Client: The target is a HEPN domain-containing protein: MDLIKITPNKERARNILSMIALIEERIKLQNVEKMAALIISDYYEIIKELITAILLVDGYKTLSHKDLIDYVKEKYKEFSQHEISVLDNLRILRNRIAYEGFHIEKSHLSRNEYLFKSIIIKLRKILEEKGI

The starting nanobody, numbered sequentially, is: QVQLQESGGGLVQAGGSLRLSCAASGSLDNFITIGWYRQAPGKLRELVAAIFSLLGTIYADSVKGRFTISRDNAKNTVYLQMNSLKAEDTAVYYCNAILVGTKPDYEYWGQGTQVTVSS

Computed backbone of the complex, before any changes:
Amino acid sequence: MDLIKITPNKERARNILSMIALIEERIKLQNVEKMAALIISDYYEIIKELITAILLVDGYKTLSHKDLIDYVKEKYKEFSQHEISVLDNLRILRNRIAYEGFHIEKSHLSRNEYLFKSIIIKLRKILEEKGI
Amino acid sequence: QVQLQESGGGLVQAGGSLRLSCAASGSLDNFITIGWYRQAPGKLRELVAAIFSLLGTIYADSVKGRFTISRDNAKNTVYLQMNSLKAEDTAVYYCNAILVGTKPDYEYWGQGTQVTVSS
């Protein structure tokens, strides 16, 4: 895990939360039948940015999405192995959405959306406890 | 360590069917995704279908409705059922698995199996 030490930056972490609110509004406007892949990608972006905000408050940044997930796995005991496995699945799936044409059915989103939301709630709680 | 071995390729007439198998040696307990790629001569390797351990299955748009990916955990084998085959399905088909690693993830490829669809 390659962490870059920085001065903790709560202001930038708060700015990230403002951007996340815009992504959440975008998800509400999507047609699930046509947009399941984009909605999954938006959930991953929200999660990635929340973890980035946590690192900024802790005084770090990373160069890779894998290091973000590994940081959470090592530093925050609130996340089960199952939840970390969901994040690793999302990381690889999001890369495939970005670089390869493929089809995701609405049922994949509906079966997993509660897990994405649960992880987001935990990440937000960590930030709230840090004054964000 | 994982080794992947494909089988089931061959020559088939357009409209026909084949089933590819990918037998894995070693543990897949921590896999992120297992799936099939293909590469036609002069083209880039492309995703055909994949199983994610927690997020379900995905298919390339060009094969949706014709191909089905499945897994038999007891046999440690992944299958690609290919129906309604077309000339453009002609390619070498590769099995691929990504397992959680420390950095990078562990990625494994099979040696490939040729599928040839005659018109």
């Amino acid at each position: 895990m390659d962490l870059i030490k920085i001065t903790p930056n709560k202001e930038r972490a708060r700015n990230i939360l403002s951007m996340i609110a815009l992504i959440e509004e975008r998800i509400k406007l999507q047609n699930v039948e046509k947009m399941a892949a984009l909605i999954i990608s938006d959930y991953y972006e929200i999660i990635k940015e929340l973890i980035t905000a946590i690192l900024l408050v802790d005084g770090y940044k990373t160069l890779s999405h894998k290091d973000l997930i590994d940081y959470v796995k090592e530093k925050y005991k609130e996340f089960s192995q199952h939840e970390i496995s969901v994040l690793d699945n999302l990381r690889i799936l999001r890369n495939r959405i970005a670089y390869e044409g493929f089809h995701i059915e609405k049922s994949h989103l509906s079966r997993n959306e509660y897990l994405f939301k649960s992880i987001i709630i935990k990440l937000r709680k960590i930030l709230e406890e840090k004054g964000i | 360590q994982v080794q992947l071995q494909e089988s089931g390729g061959g020559l088939v007439q357009a409209g026909g069917s084949l089933r590819l198998s990918c037998a894995a040696s070693g543990s897949l307990d921590n896999f992120i995704t297992i799936g099939w790629y293909r590469q036609a001569p002069g083209k880039l390797r492309e995703l055909v279908a994949a199983i994610f351990s927690l997020l379900g299955t995905i298919y390339a748009d060009s094969v949706k409705g014709r191909f089905t990916i499945s897994r038999d955990n007891a046999k440690n084998t992944v299958y690609l059922q290919m129906n309604s085959l077309k000339a453009e399905d002609t390619a070498v088909y590769y099995c691929n698995a990504i397992l959680v690693g420390t950095k990078p993830d562990y990625e494994y490829w099979g040696q490939g199996t040729q599928v040839t669809v005659s018109s």

Consultant: Every structure and binding change here is a computational prediction, not an observation.

Client: The first trial is T33V+T102D. Binder Thr33 grazes target Ile92 and Arg96, and binder Thr102 grazes target Lys66 and Asp70. Does it bind more or less avidly?

Consultant: More avidly, it seems, so this becomes the template. Both positions stay peripheral, but binder Asn96 gains a hydrogen bond to target Arg96. Asp102 may suit the target's positive Lys66, though neither edit is isolated.

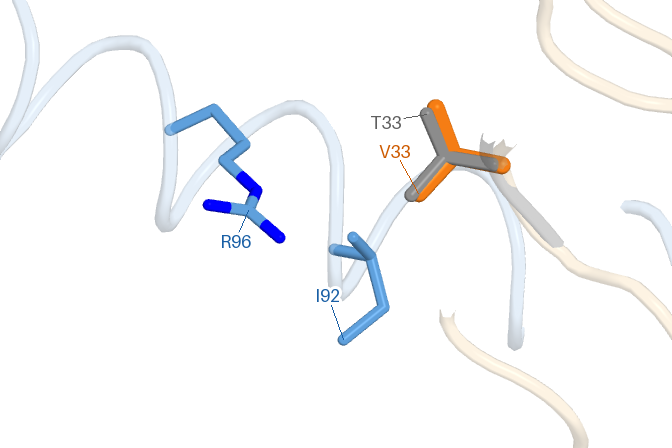
T33V beside target Ile92 and Arg96, with the old side chain gray, the new orange and the target blue. Only one of the repeated predictions is pictured each time, with dashes for its possible hydrogen bonds; the text counts only contacts that most of the models share.

Client: Binder Phe52 packs against target Asn89, Ile92 and Leu93; binder Thr57 skims target His108. With F52Y+T57G, do we lose affinity?

Consultant: Yes, predicted affinity falls sharply. Tyr52 meets target Leu93 and Phe102 but leaves Asn89 and Ile92, and binder Ser53 loses its backbone bond to that asparagine. The added hydroxyl may fit poorly, or glycine may slacken CDR2.

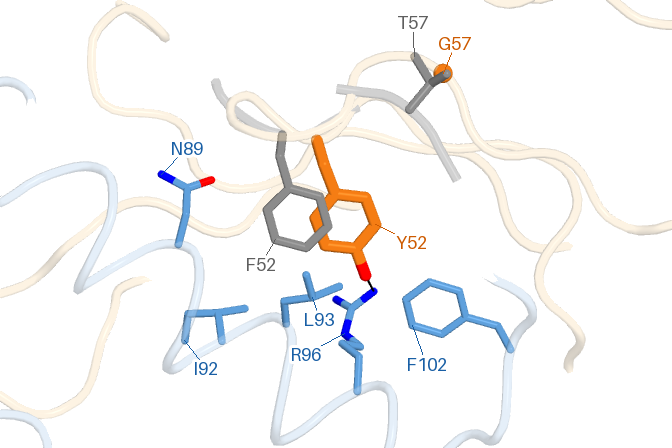
F52Y+T57G with target Asn89, Ile92, Leu93, Arg96 and Phe102.

Client: Binder Leu54 lies against target His82, Ser85 and Val86, its backbone bonding to Asn89; binder Asn96 bonds to target Arg96. Would you expect L54G+N96I to loosen the hold?

Consultant: Yes, greatly, and no reliable pose is predicted. Glycine removes a packing side chain and isoleucine cannot make asparagine's hydrogen bond; either could matter.

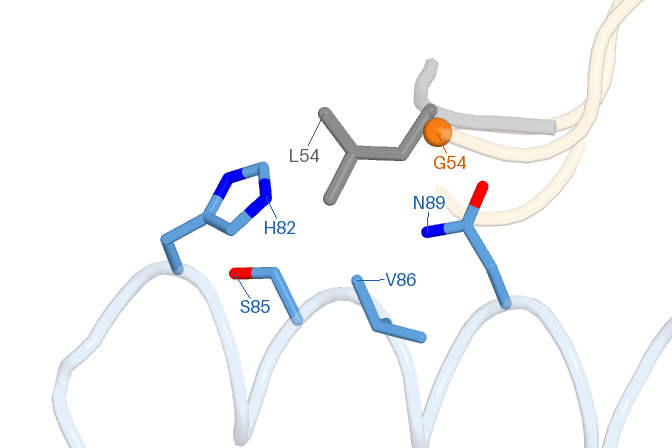
L54G overlaid on the template's pose, with target His82, Ser85, Val86 and Asn89.

Client: Binder Gly56 and Thr57 only brush target His108. After G56L+T57V, is binding more or less avid?

Consultant: Much less avid, it seems. Both new residues pack against target His108, but binder framework residue Tyr37 loses target Glu100. Added bulk at 56 may shift the binder.

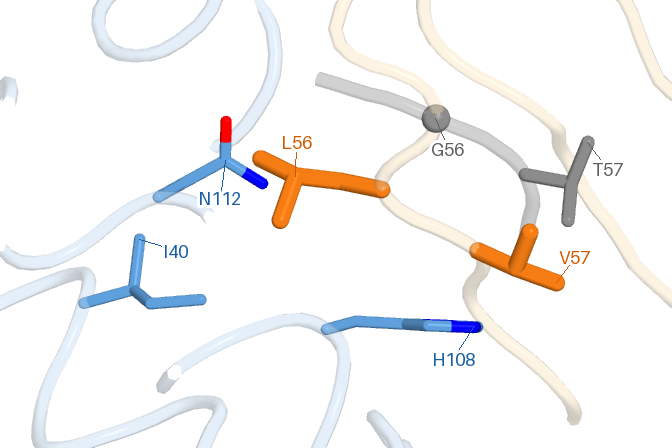
G56L+T57V with target Ile40, His108 and Asn112.

Client: Binder Leu55 nestles among target Asn89, Leu90, Leu93, Asn112 and Phe116, beside binder Gly56, which skims target His108. Does L55E+G56Y cost affinity?

Consultant: Yes, heavily, in the prediction. Glu55 forms a salt bridge with target Arg111, and Tyr56 meets target Leu93, His108 and Asn112. That probably cannot repay losing leucine from a largely hydrophobic pocket.

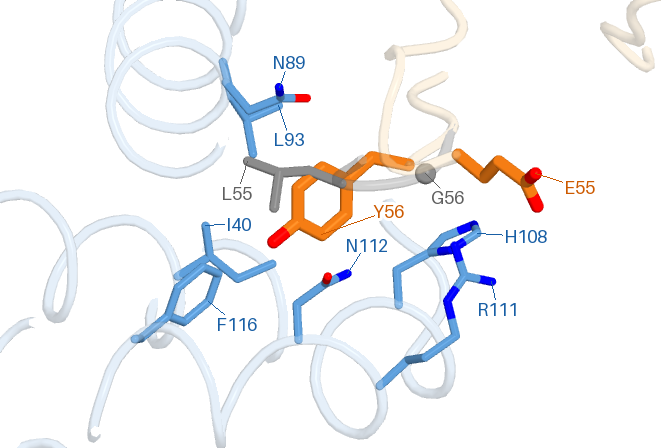
L55E+G56Y, the old binder overlaid on the new pose, with target Ile40, Asn89, Leu93, His108, Arg111, Asn112 and Phe116.

Client: Would L54A+T57I loosen the hold? Binder Leu54 covers target His82, Ser85 and Val86, while binder Thr57 hardly reaches target His108.

Consultant: No, it is predicted to tighten, giving a new template. Ala54 gives up target His82 but packs against Ser85, Val86 and Asn89; Ile57 grazes target His108 and Arg111. Binder Leu55 adds a backbone bond to target Asn89. Perhaps alanine lets CDR2 settle against the helix, though the edits share the credit.

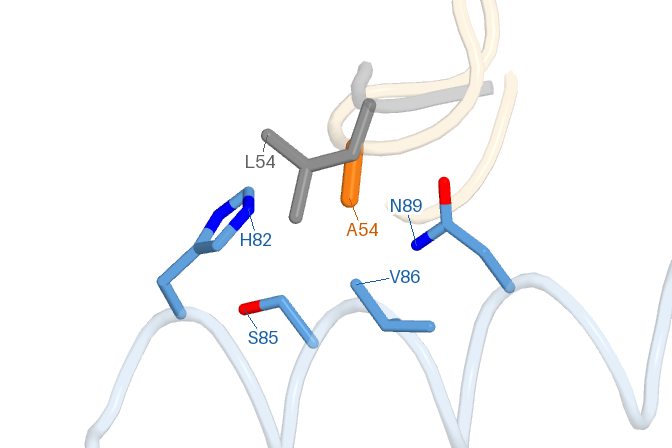
L54A with target His82, Ser85, Val86 and Asn89.

Client: Binder Ile32 rests on target Asp88, Asn89 and Ile92; binder Ser53 bonds to that asparagine through backbone and side chain. Is binding more or less avid after I32T+S53I?

Consultant: Less avid, it seems. Thr32 loses target Asp88, and Ile53 keeps only the backbone bond. Reduced packing and the missing hydroxyl are both plausible causes.

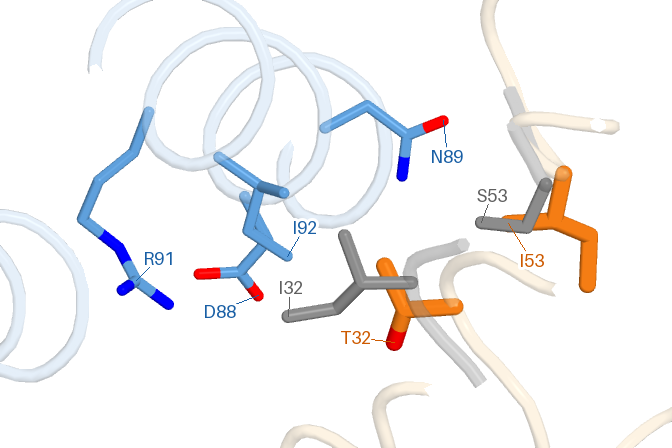
I32T+S53I with target Asp88, Asn89, Arg91 and Ile92.

Client: Binder Ala54 sits against target Ser85, Val86 and Asn89, and binder Ile58 against target His108. If we make A54F+I58L, do we lose affinity?

Consultant: Yes, predicted affinity falls. Phe54 adds target His82, and Leu58 adds target Phe102 and Ile104. The extra contacts leave the decline unexplained.

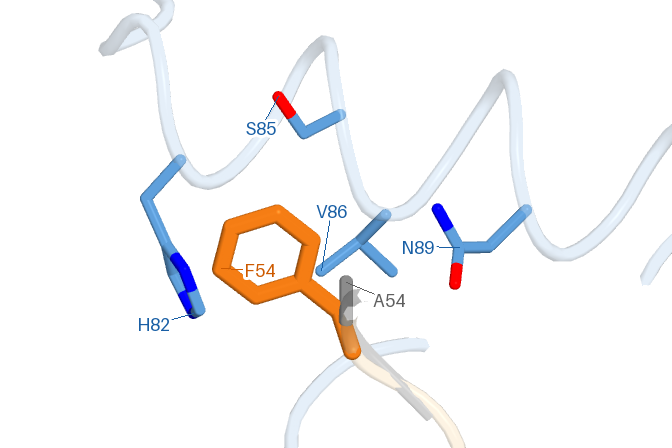
A54F with target His82, Ser85, Val86 and Asn89.

Client: Would you expect F52H+I57Q to loosen the hold? Binder Phe52 covers target Asn89, Ile92 and Leu93; binder Ile57 brushes target His108 and Arg111.

Consultant: Yes, severely; the prediction settles on no dependable pose. Both edits add polarity, and histidine probably covers the target's Ile92 and Leu93 poorly.

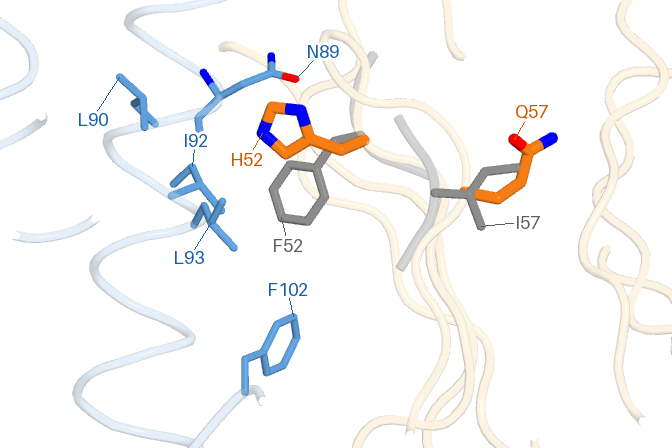
F52H+I57Q overlaid on the template's pose, with target Asn89, Leu90, Ile92, Leu93 and Phe102.

Client: Binder Leu55 fills its pocket, with backbone bonds to target Asn89, His108 and Asn112; binder Gly101 bonds to target Lys66. After L55Y+G101W, is binding more or less avid?

Consultant: Far less avid, it seems, with no trustworthy pose. Tyrosine may crowd the pocket, or tryptophan may distort CDR3.

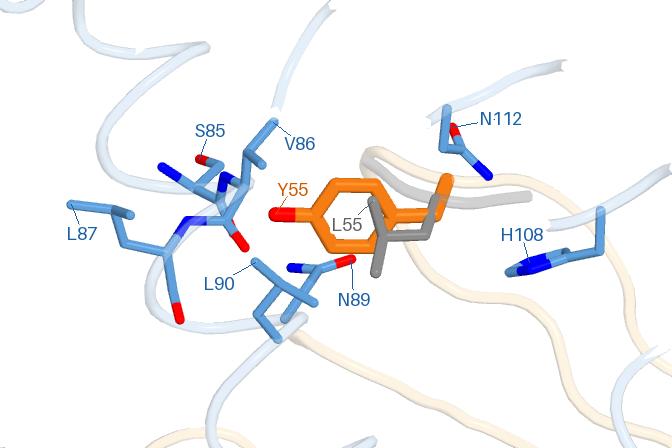
L55Y overlaid on the template's pose, with target Ser85, Val86, Leu87, Asn89, Leu90, His108 and Asn112.

Client: Does F52V+V100Y cost affinity? Binder Phe52 spans target Asn89, Ile92 and Leu93, while binder Val100 grazes target Lys66 and Asp88.

Consultant: Yes, the predicted loss is large. Tyr100 packs against target Lys66 and Asp88 and bonds to Asp70, but Val52 loses target Ile92. Valine may be too short for this patch.

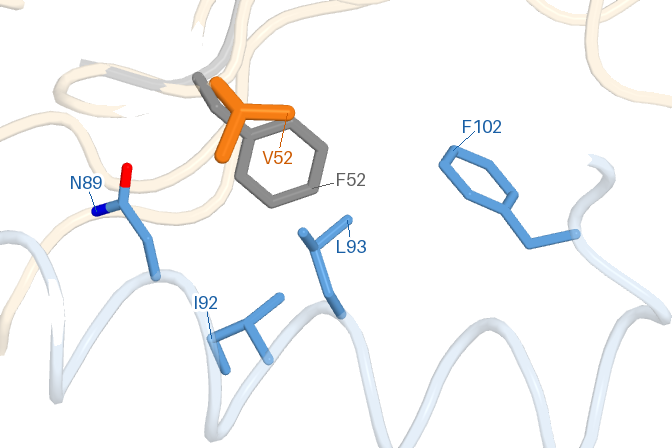
F52V with target Asn89, Ile92, Leu93 and Phe102.

Client: F52V+I58M replaces the same ring, along with binder Ile58, which leans on target His108. Would the hold loosen?

Consultant: Yes, it is expected to loosen greatly. Met58 adds target Phe102, but Val52 packs only against target Asn89, and binder Tyr37 loses target Glu100. Two large losses sharing F52V cast suspicion on the valine.

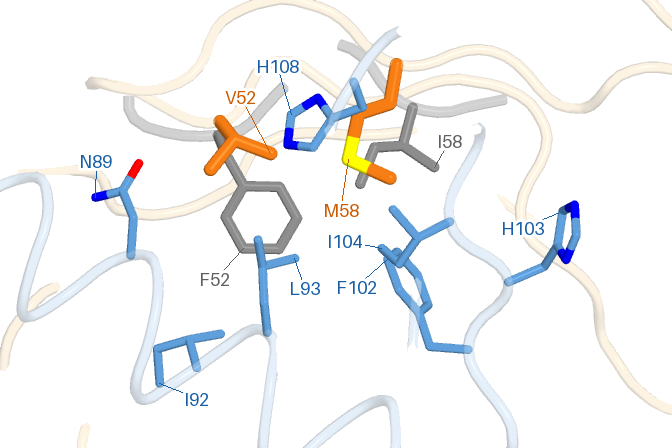
F52V+I58M with target Asn89, Ile92, Leu93, Phe102, His103, Ile104 and His108.

Client: Binder Leu55 contacts target Asn89, Leu90, Asn112 and Phe116; binder Gly101 bonds to target Lys66. Is binding more or less avid after L55W+G101N?

Consultant: Much less avid, it seems. Asn101 keeps that bond. Trp55 reaches target Ile40 and Leu93 but loses Leu90 and the backbone bonds to His108 and Asn112, suggesting that its bulk displaces the loop.

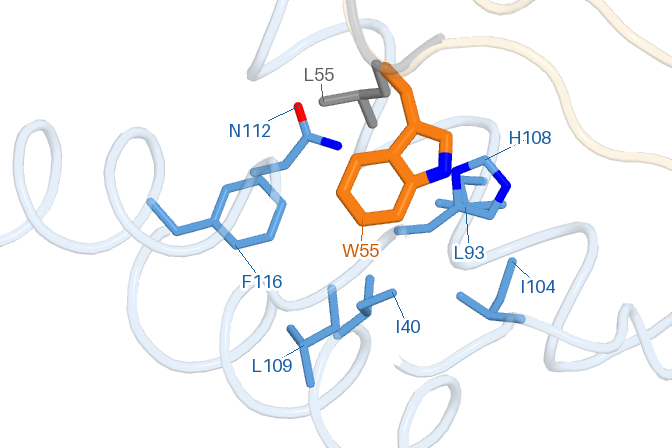
L55W with target Ile40, Leu93, Ile104, His108, Leu109, Asn112 and Phe116.

Client: L55F+D102E changes that pocket leucine and binder Asp102, which skims target Lys66. Do we lose affinity?

Consultant: Yes, modelled affinity falls, though less than with the other replacements at 55. Glu102 stays peripheral. Phe55 packs broadly, adding target Val86, Leu93 and His108, but loses the backbone bonds. The pocket may accept a ring only at their expense.

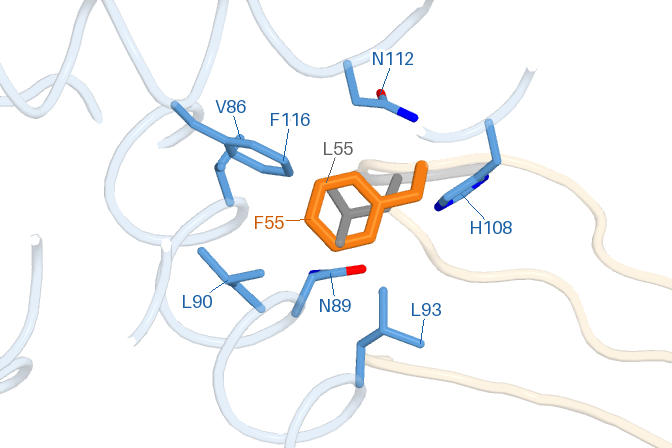
L55F with target Val86, Asn89, Leu90, Leu93, His108, Asn112 and Phe116.

Client: Would F52S+I58K loosen the hold? Binder Phe52 lies on target Asn89, Ile92 and Leu93, and binder Ile58 on target His108.

Consultant: Yes, drastically, with no credible pose predicted. Serine probably leaves the hydrophobic patch uncovered, and lysine brings charge where isoleucine packed.

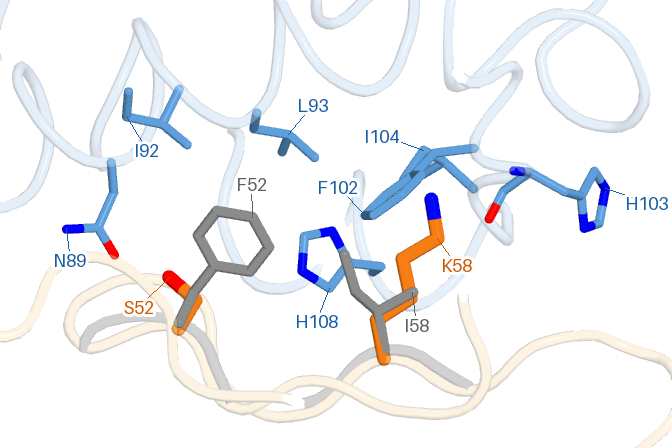
F52S+I58K overlaid on the template's pose, with target Asn89, Ile92, Leu93, Phe102, His103, Ile104 and His108.

Client: F52W+D105G changes that same ring and binder Asp105, which touches target Lys66 and pairs with Arg91. Is binding more or less avid?

Consultant: Less avid, it seems. Trp52 keeps phenylalanine's contacts and adds target Arg96. Gly105 makes no lasting contact, and binder Lys103 loses its salt bridges to target Asp2 and Asp67, so the cost may lie in CDR3.

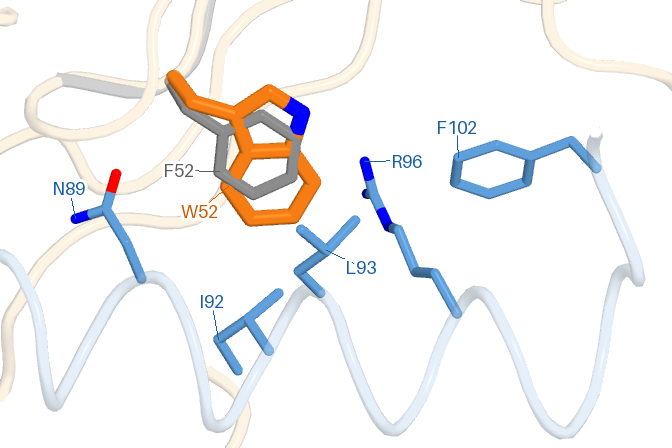
F52W with target Asn89, Ile92, Leu93, Arg96 and Phe102.

Client: Which design comes out best?

Consultant: The template carrying T33V+L54A+T57I+T102D, predicted to bind better than the start: QVQLQESGGGLVQAGGSLRLSCAASGSLDNFIVIGWYRQAPGKLRELVAAIFSALGIIYADSVKGRFTISRDNAKNTVYLQMNSLKAEDTAVYYCNAILVGDKPDYEYWGQGTQVTVSS

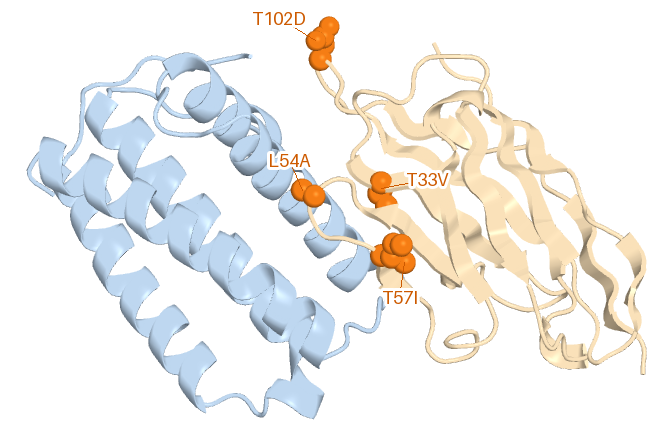
The final complex, with the target pale blue, the binder pale orange and the changed side chains as orange spheres.

Client: What does this target want from a binder?

Consultant: The predictions favor a closely fitted CDR2: Phe52 over target Ile92 and Leu93, Ser53 bonding to target Asn89, a small Ala54, and Leu55 in the pocket by target Leu90 and Phe116. Binder Ile32 adds hydrophobic packing, and Tyr37 bonds to target Arg96 and Glu100. In CDR3, they favor complementary charges: Lys103 facing target Asp2 and Asp67, Asp105 facing target Arg91, and Glu107 facing target Arg96.

They disfavor small or polar residues at binder position 52, charge or rings at 55, and replacing the glycines at 56 and 101, although paired edits leave individual blame uncertain. Extra contacts seem not to help when they displace existing packing and backbone bonds.